The target was a bacterial protein containing an ArsR-type helix-turn-helix domain. The site was a largely helical surface on which aliphatic side chains lay among charged ones, many of them glutamates, bordered by loops and a strand.

Target sequence: MERHLKGIANHYRIEILILLSKNNKLTLEEIIELIGAHERTVGEHVRRLYLAGLVDKKYRGRYVEHTLSPYGNLFVRFLKLFQNT

Starting antibody Fv: VH: DVQLQESGPSLVKPSQTLSLTCSVTGDSIRYWRGSWIRKFPGNRLEYMGYVAVSGTINYNPSLKSRISITRDTSKNQYYLDLNSVTTEDTATYYCANTVLGYWGQGTLVTVSA VL: DIVLTQSPATLSVTPGNSVSLSCRASQSVSSFLHWYQQKSHESPRLLIKYADVRVSGIPSRFSGSGSGTDFTLSINSVETEDFGMYFCQQSRSDPYTFGGGTKLEIK

Backbone model:
Amino acid sequence: MERHLKGIANHYRIEILILLSKNNKLTLEEIIELIGAHERTVGEHVRRLYLAGLVDKKYRGRYVEHTLSPYGNLFVRFLKLFQNT
Amino acid sequence: DVQLQESGPSLVKPSQTLSLTCSVTGDSIRYWRGSWIRKFPGNRLEYMGYVAVSGTINYNPSLKSRISITRDTSKNQYYLDLNSVTTEDTATYYCANTVLGYWGQGTLVTVSA
Amino acid sequence: DIVLTQSPATLSVTPGNSVSLSCRASQSVSSFLHWYQQKSHESPRLLIKYADVRVSGIPSRFSGSGSGTDFTLSINSVETEDFGMYFCQQSRSDPYTFGGGTKLEIK
Repeated sequence: MERHLKGIANHYRIEILILLSKNNKLTLEEIIELIGAHERTVGEHVRRLYLAGLVDKKYRGRYVEHTLSPYGNLFVRFLKLFQNT
Repeated sequence: DVQLQESGPSLVKPSQTLSLTCSVTGDSIRYWRGSWIRKFPGNRLEYMGYVAVSGTINYNPSLKSRISITRDTSKNQYYLDLNSVTTEDTATYYCANTVLGYWGQGTLVTVSA
Repeated sequence: DIVLTQSPATLSVTPGNSVSLSCRASQSVSSFLHWYQQKSHESPRLLIKYADVRVSGIPSRFSGSGSGTDFTLSINSVETEDFGMYFCQQSRSDPYTFGGGTKLEIK
């Protein structure tokens, strides 16, 4: 629980999680371009989400596909229940 | 099933402002990157600018004094304003998420006296 | 601005033959080069992203290669549905730019 909460303390991490809930199998380059922030910043947030167990990686040759983990999916469903869009 | 649809006037007079709306259905643009691209007569494409998920906006420098790109996430719409148009702004205008490969069908805007 | 020069401007081909379309950048775009198809009265269709990654749903006869300044779109065994305009686009530097296009037409 605490580890997952620390993994999403930043608004970019929430945006990345929502992107992955809507768009399966994004590469880091796609995530960076969609978010529109500096690549080092986005890359670090993606790494933090991976280490927190919210994002899974699948290696496909020279690039890495990112998806929500099972816990990541549950967490996004939880976030959407509390968000007013 | 995501769809993008451009709307606005098909004819604009020189010196006026061209205003277009992109309506998106099937997904929320809060977590999208929205772009405007235009195609001139003769098949030349120009990337006009975008608004990213973070809210970061980028304009083509050639248009920077005249262009405004905005969004309204509650209406699920992107907007393009291009000020002080001339006949050289005659083109088909597209809204798109170019990272994910979603495009509207395009709308032809003619600038003529 | 990064200039993308596409060649040839027009390519006439008999269906069943293979073709290659060239895109050259005025400076390195690394792998940030994308290929689009646009048929008459249609919107651009993304075929290849990041030089060599085929978009889901695009037939396997389409492939991309290259990095830096020289890029190629290859179409193995052209089909009648493939005729139209092809554009490259770079996303390495703002502003993003497009090439002038290659028209693929029936011989």

All structures were computed, and each mutant's effect on binding was likewise judged by computation rather than measured. Residues are numbered sequentially along each chain, without an antibody numbering scheme. Each mutant was made from the incumbent, the best design up to that point, and compared with it.

## Heavy-chain R30Y/L100N

Heavy-chain Arg30 in CDR-H1 formed a salt bridge with target Glu15, and Leu100 in CDR-H3 rested against target Asn23 and Leu34. What was modeled here was R30Y/L100N, and it appeared to impair binding severely. The mutant could not be placed reliably on the target. Losing either the positive charge or the hydrophobic contact might have been responsible, and the two were not separated.

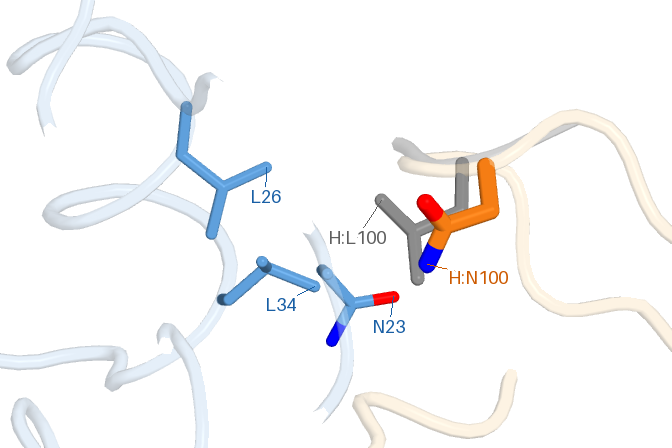
Heavy-chain L100N laid onto the earlier design's pose near target Asn23, Leu26 and Leu34, with the old side chain gray, the new one orange and target residues blue. Throughout, dashed lines are the polar contacts of just the one model drawn; the description keeps to bonds found in a majority of the models.

## Heavy-chain R33Y

Heavy-chain Arg33 in CDR-H1 lay against target Glu33 and Leu34, engaging Glu33 through a salt bridge and a hydrogen bond to its backbone. The predicted consequence of R33Y was that binding worsened greatly. No dependable complex emerged. Tyrosine cannot form a salt bridge, which may have mattered in this background, but there were no contacts to confirm it.

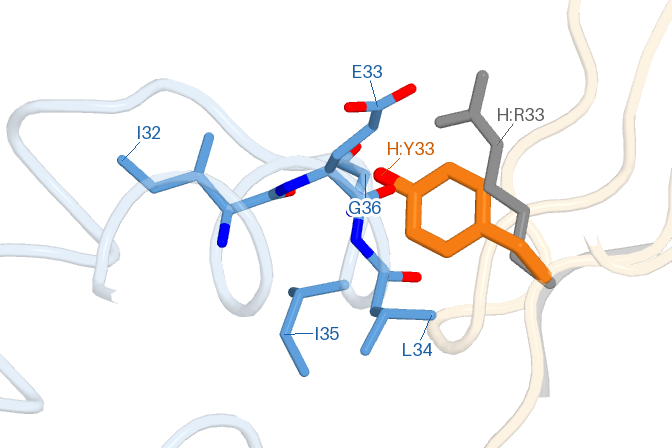
Heavy-chain R33Y laid onto the earlier design's pose near target Glu33, Leu34 and Ile35.

## Heavy-chain V53N

Heavy-chain Val53 in CDR-H2 packed against target Glu15, Leu34 and Ile35 and shared a main-chain hydrogen bond with Leu34. With V53N, predicted binding suffered heavily. The binder's position became uncertain, probably because a polar amide is poorly accommodated against leucine and isoleucine side chains.

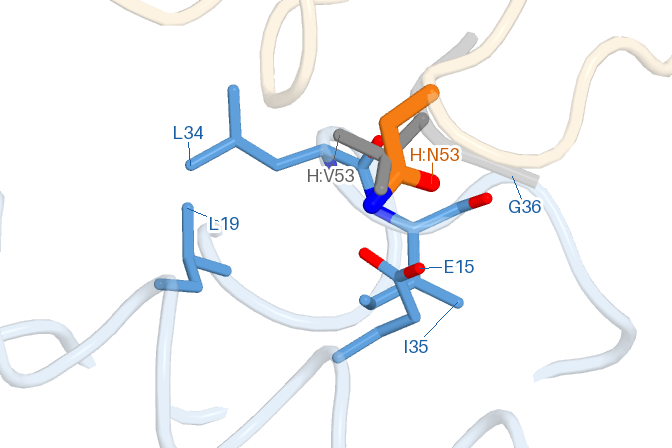
Heavy-chain V53N with target Glu15, Leu19, Leu34 and Ile35.

## Heavy-chain A52M/V53H

Heavy-chain Ala52 only grazed target Leu34, Ile35 and Gly36, next to the hydrophobic contact made by Val53. In modeled binding, the A52M/V53H mutant was strongly impaired. It had no well-defined orientation on the target. Both side chains grew, and histidine added polarity, so crowding or a chemical mismatch was plausible, although neither mutation was tested alone.

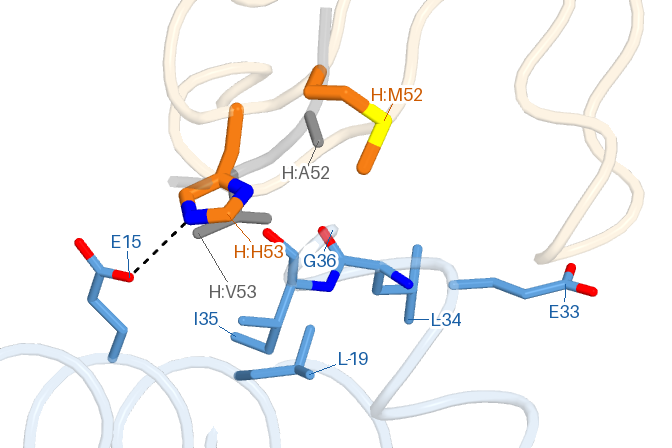
Heavy-chain A52M/V53H with target Glu15, Leu34, Ile35 and Gly36.

## Heavy-chain D27I/N97L

Heavy-chain Asp27 in CDR-H1 was salt-bridged to target Lys22, while Asn97 in CDR-H3 made marginal contact with target Leu34. D27I/N97L was predicted to reduce binding sharply. No trustworthy arrangement was obtained. Isoleucine removed the charge partner of Lys22, but leucine might equally have disturbed the CDR-H3 loop.

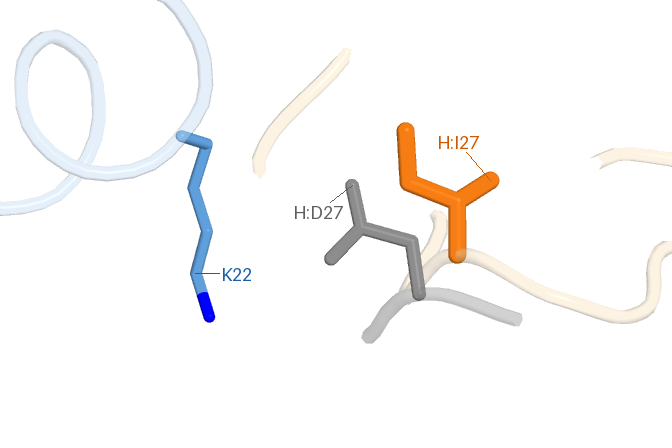
Heavy-chain D27I with target Lys22.

## Heavy-chain S54T with light-chain S91T

Heavy-chain Ser54 in CDR-H2 sat against target Ile35 and hydrogen-bonded to its backbone, and light-chain Ser91 in CDR-L3 brushed target Glu33. For the binder carrying S54T/S91T, computed association was strongly disfavored relative to the incumbent. The complex could not be modeled with confidence. Each threonine kept the hydroxyl and added a methyl group, suggesting that at least one position had little tolerance for branching.

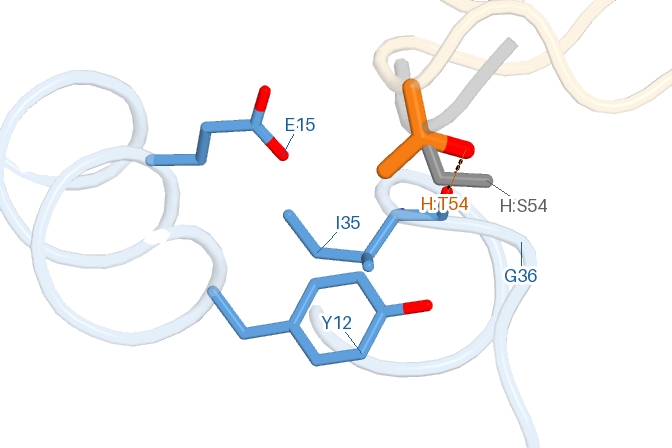
Heavy-chain S54T with target Tyr12, Glu15, Ile35 and Gly36.

## Light-chain F32L

Light-chain Phe32 in CDR-L1 leaned on target Glu29. When F32L was modeled, it appeared to leave binding essentially unaffected. The leucine scarcely reached Glu29, which implied that the ring's contact contributed little. The incumbent was retained.

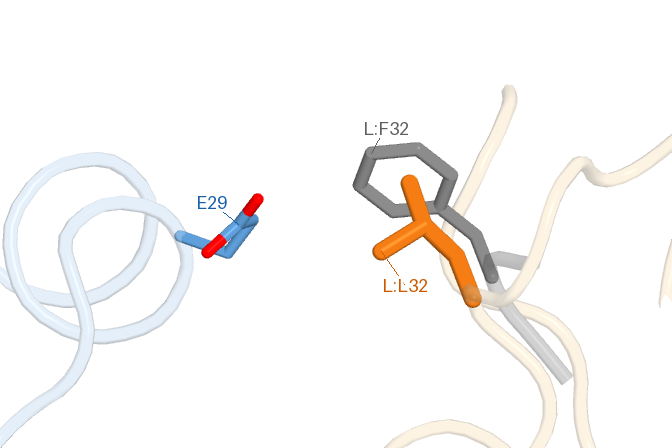
Light-chain F32L with target Glu29.

## Heavy-chain S54D

S54D replaced the small heavy-chain serine that bonded to the backbone of target Ile35. Predicted binding worsened. Asp54 kept the main-chain hydrogen bond to Ile35, packed against target Tyr12, Ile35 and Gly36, and hydrogen-bonded to Tyr12. Heavy-chain Tyr31 also gained a bond to target Gln83. However, the serine's additional bond to the Ile35 backbone disappeared, as did that from heavy-chain Thr56 to the Gly36 backbone. The new contacts apparently did not compensate for this looser hold on the target's main chain.

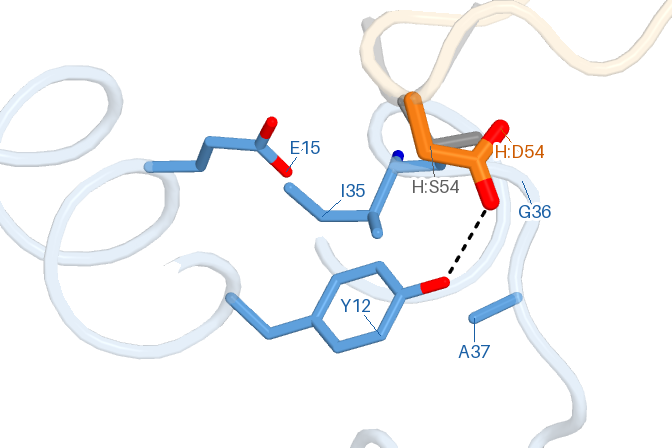
Heavy-chain S54D with target Tyr12, Glu15, Ile35 and Gly36.

## Heavy-chain S54F

S54F put an aromatic ring in place of the same serine beside target Ile35. Binding was predicted to suffer. Phe54 reached target Tyr12, Glu15 and Ile35, and the light chain gained contacts with target Glu33, but position 54 no longer bonded to the backbone. The heavy chain also lost the Thr56 bond to Gly36, the Val53 contact with Glu15 and the Asp27 salt bridge to Lys22. The bulky ring probably displaced CDR-H2 from its close fit.

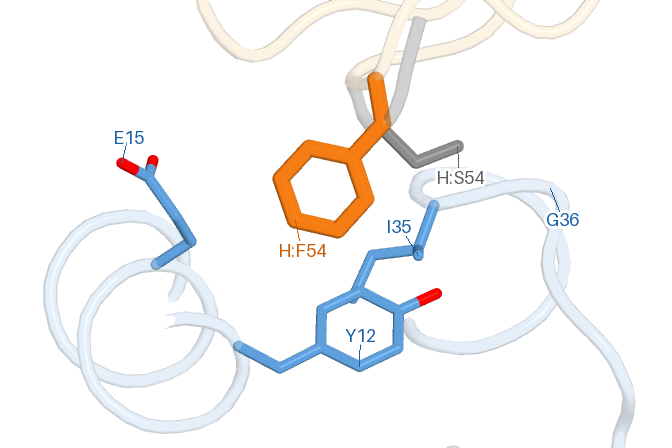
Heavy-chain S54F with target Tyr12, Glu15, Ile35 and Gly36.

## Light-chain K49G

Light-chain Lys49, a framework residue, formed a salt bridge with target Glu30. Computed binding of the K49G mutant was greatly impaired. No reliable binding mode was found. Glycine left Glu30 without its charge partner, the simplest explanation for the loss.

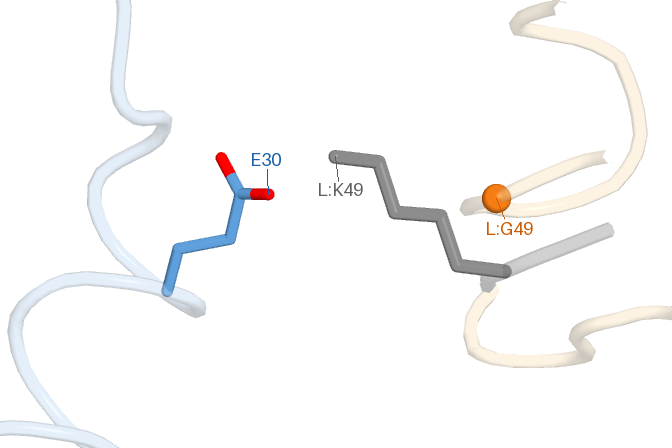
Light-chain K49G with target Glu30.

## Heavy-chain V53I with light-chain F32Y

Heavy-chain Val53 contacted target Glu15, Leu34 and Ile35, and light-chain Phe32 contacted target Glu29. V53I/F32Y was predicted to boost binding, and this mutant became the incumbent. Ile53 preserved the valine's contacts, including the main-chain bond, and extended to target Leu19, while Tyr32 still rested on Glu29. Heavy-chain Arg33 lost its bond to the backbone of target Glu33, and light-chain Tyr96 no longer packed against that residue. Fuller hydrophobic packing by isoleucine was a plausible source of the gain, but the tyrosine's share could not be separated.

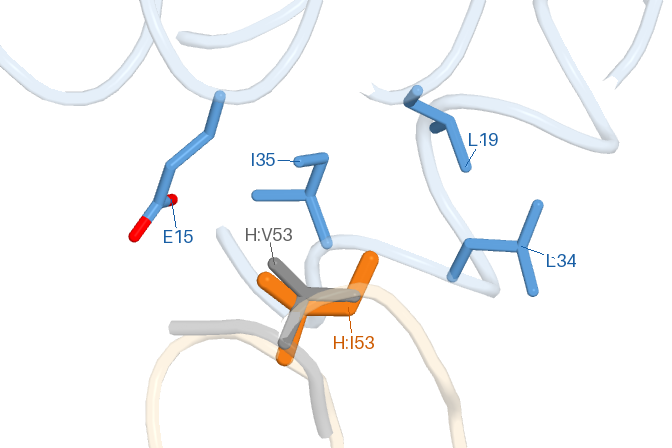
Heavy-chain V53I with target Glu15, Leu19, Leu34 and Ile35.

## Light-chain K49G in the V53I/F32Y background

In the new incumbent, light-chain Lys49 both packed against target Glu30 and formed a salt bridge with it. With K49G, predicted association was disfavored relative to the incumbent. Gly49 had no persistent contact with the target. Light-chain Tyr50 gained packing on target Glu33, and a backbone hydrogen bond with target Arg62 shifted from Tyr50 to light-chain Gly66. The penalty was milder than before, but both results pointed to the value of the lysine opposite Glu30.

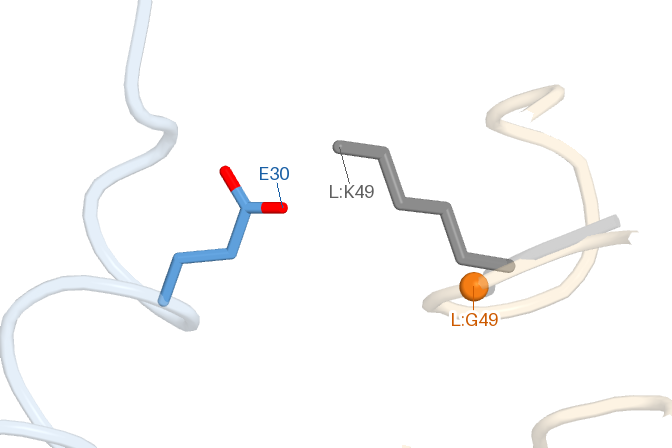
Light-chain K49G with target Glu30.

## Heavy-chain R33Y in the V53I/F32Y background

Heavy-chain Arg33 now retained its salt bridge to target Glu33 and its packing on Glu33 and Leu34, without the backbone bond. R33Y was modeled again and appeared to enhance binding, so it was carried forward. Tyr33 hydrogen-bonded to Glu33 and packed against both residues. Light-chain Tyr96 regained its packing on Glu33, whereas light-chain Tyr50 lost its bond to that residue and heavy-chain Tyr31 lost contact with target Lys22.

The same mutation had been strongly unfavorable in the starting design. Arginine may have had less to lose once its backbone bond was gone, or V53I/F32Y may have steadied the complex enough to accept a ring. The contacts did not settle this.

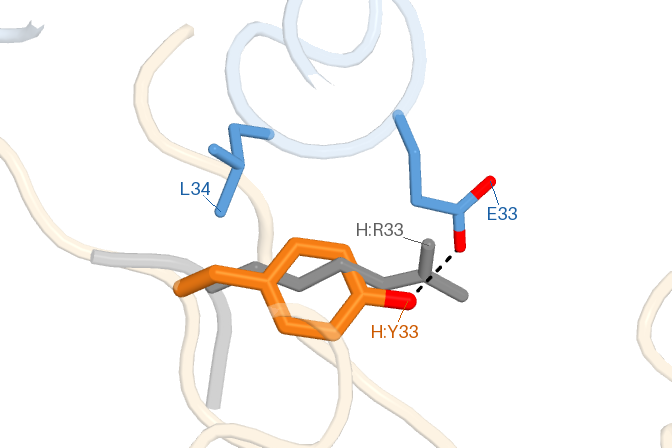
Heavy-chain R33Y with target Glu33 and Leu34.

## Heavy-chain N58G

Heavy-chain Asn58 in CDR-H2 made no lasting contact with the target. After N58G, predicted binding held, and the incumbent was kept. Gly58 also stayed clear of the target. A hydrogen bond to target Glu33 passed from heavy-chain Tyr33 to light-chain Tyr50, which lost its backbone bond with target Tyr63. The neutral result was consistent with a position outside the interface.

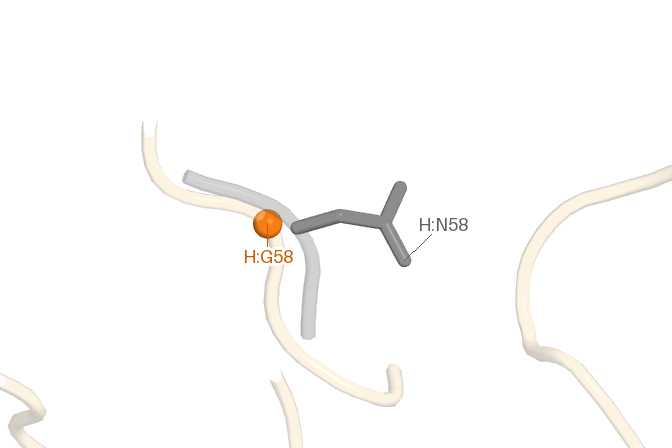
Heavy-chain N58G, with no target residue close enough to be drawn.

## Heavy-chain I53F

Heavy-chain Ile53 packed against target Glu15, Leu19, Leu34 and Ile35. With I53F, modeled binding suffered severely. Phe53 kept the main-chain bond to Leu34 and its other contacts but no longer packed on Leu34. Heavy-chain Tyr31 lost contact with Glu15, heavy-chain Tyr33 lost its bond to target Glu33, and light-chain Tyr50 lost its backbone bond with target Tyr63. New light-chain contacts with Glu33 did not offset this. Hydrophobicity alone seemed insufficient, and the flat ring probably fitted less well than a compact, branched side chain.

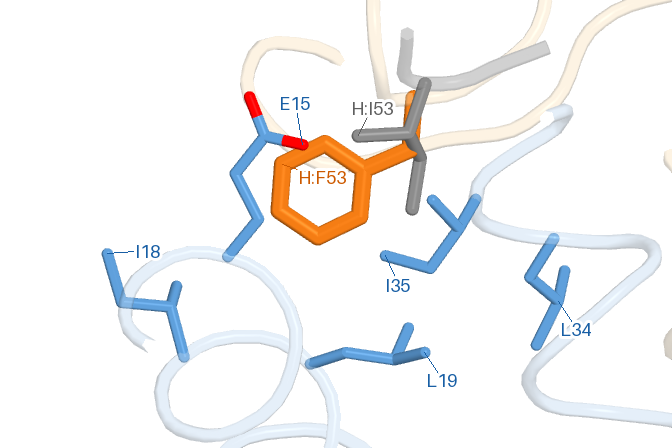
Heavy-chain I53F with target Glu15, Leu19, Leu34 and Ile35.

## Heavy-chain S54M with light-chain K49R

In the incumbent, heavy-chain Ser54 bonded to the backbones of target Ile35 and Gly36, and light-chain Lys49 lay along target Glu30 in a salt bridge. The S54M/K49R mutant was markedly impaired in predicted binding. Met54 reached target His11, Tyr12, Glu15 and Ile35 but, of the serine's bonds, kept only the main-chain one to Ile35. Arg49 preserved the salt bridge without the packing. Heavy-chain Tyr31 and Thr56 gained contacts, while Ile53 lost its contact with Glu15. The earlier results at position 54 cast suspicion on methionine, although arginine may have contributed.

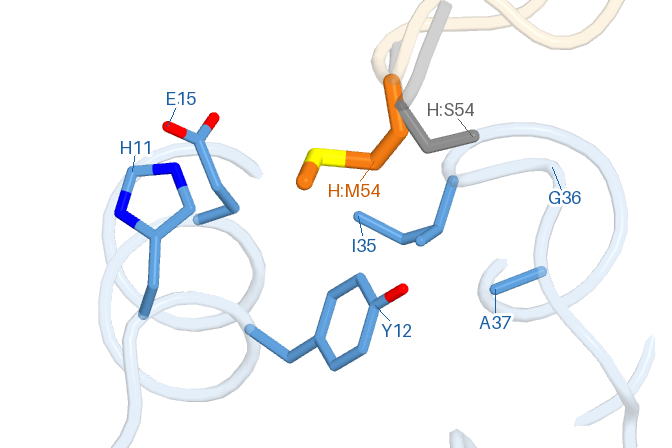
Heavy-chain S54M with target His11, Tyr12, Glu15 and Ile35.

## Heavy-chain T56S with light-chain Y50W

Heavy-chain Thr56 hydrogen-bonded to the backbone of target Gly36. Light-chain Tyr50 in CDR-L2 packed against target Glu29, Glu30 and Tyr63 and made backbone hydrogen bonds with Arg62 and Tyr63. T56S/Y50W was predicted to leave binding about as it was, and the incumbent remained. Ser56 kept the bond and added packing on Gly36. Trp50 stayed on Glu29 and Glu30 and hydrogen-bonded to Glu30, but gave up Arg62 and Tyr63. These gains and losses may have roughly canceled.

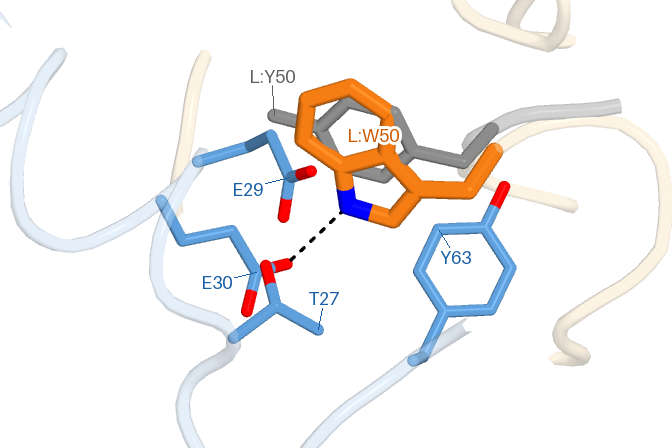
Light-chain Y50W with target Glu29, Glu30 and Tyr63.

## Final design and target preferences

The best design carried heavy-chain R33Y/V53I and light-chain F32Y. It was predicted to bind far better than the starting design, with a confidently modeled interface.

Final sequence: VH: DVQLQESGPSLVKPSQTLSLTCSVTGDSIRYWYGSWIRKFPGNRLEYMGYVAISGTINYNPSLKSRISITRDTSKNQYYLDLNSVTTEDTATYYCANTVLGYWGQGTLVTVSA VL: DIVLTQSPATLSVTPGNSVSLSCRASQSVSSYLHWYQQKSHESPRLLIKYADVRVSGIPSRFSGSGSGTDFTLSINSVETEDFGMYFCQQSRSDPYTFGGGTKLEIK

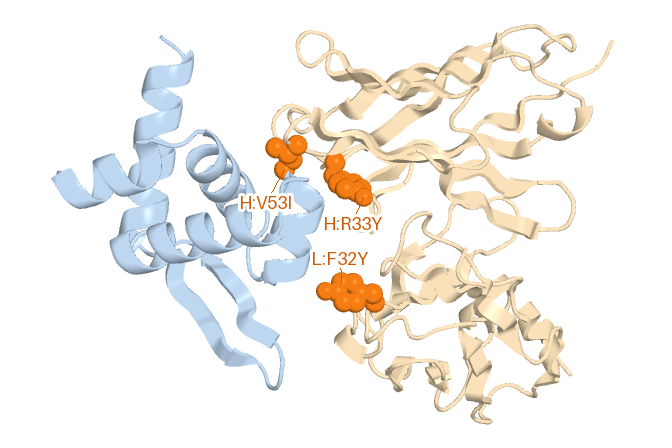
The whole final complex, with the target pale blue, the binder pale orange and the side chains that differ from the start shown as orange spheres.

The predictions favored a closely fitted hydrophobic center around target Leu19, Leu34 and Ile35. Heavy-chain position 53 was best served by a branched aliphatic residue, isoleucine in the best design, with heavy-chain Val99 and Leu100 also covering Leu34. Small hydroxyl-bearing residues suited the adjoining backbone of target Ile35 and Gly36: serine at heavy-chain 54, and threonine or apparently serine at 56. Tyrosine at heavy-chain 33 was favored against target Glu33, but only once V53I/F32Y was present.

Around this center, the favored designs paired charges: light-chain Lys49 with target Glu30, light-chain Asp52 with Arg62, heavy-chain Arg30 with Glu15 and heavy-chain Asp27 with Lys22. Only the Lys49 pairing was tested in isolation. Light-chain positions 32 and 50 and heavy-chain 58 appeared more tolerant. The predictions argued against polar or aromatic residues at heavy-chain 53, stripping the side chain from light-chain 49, and enlarging heavy-chain 54, even where the larger residue touched more of the target.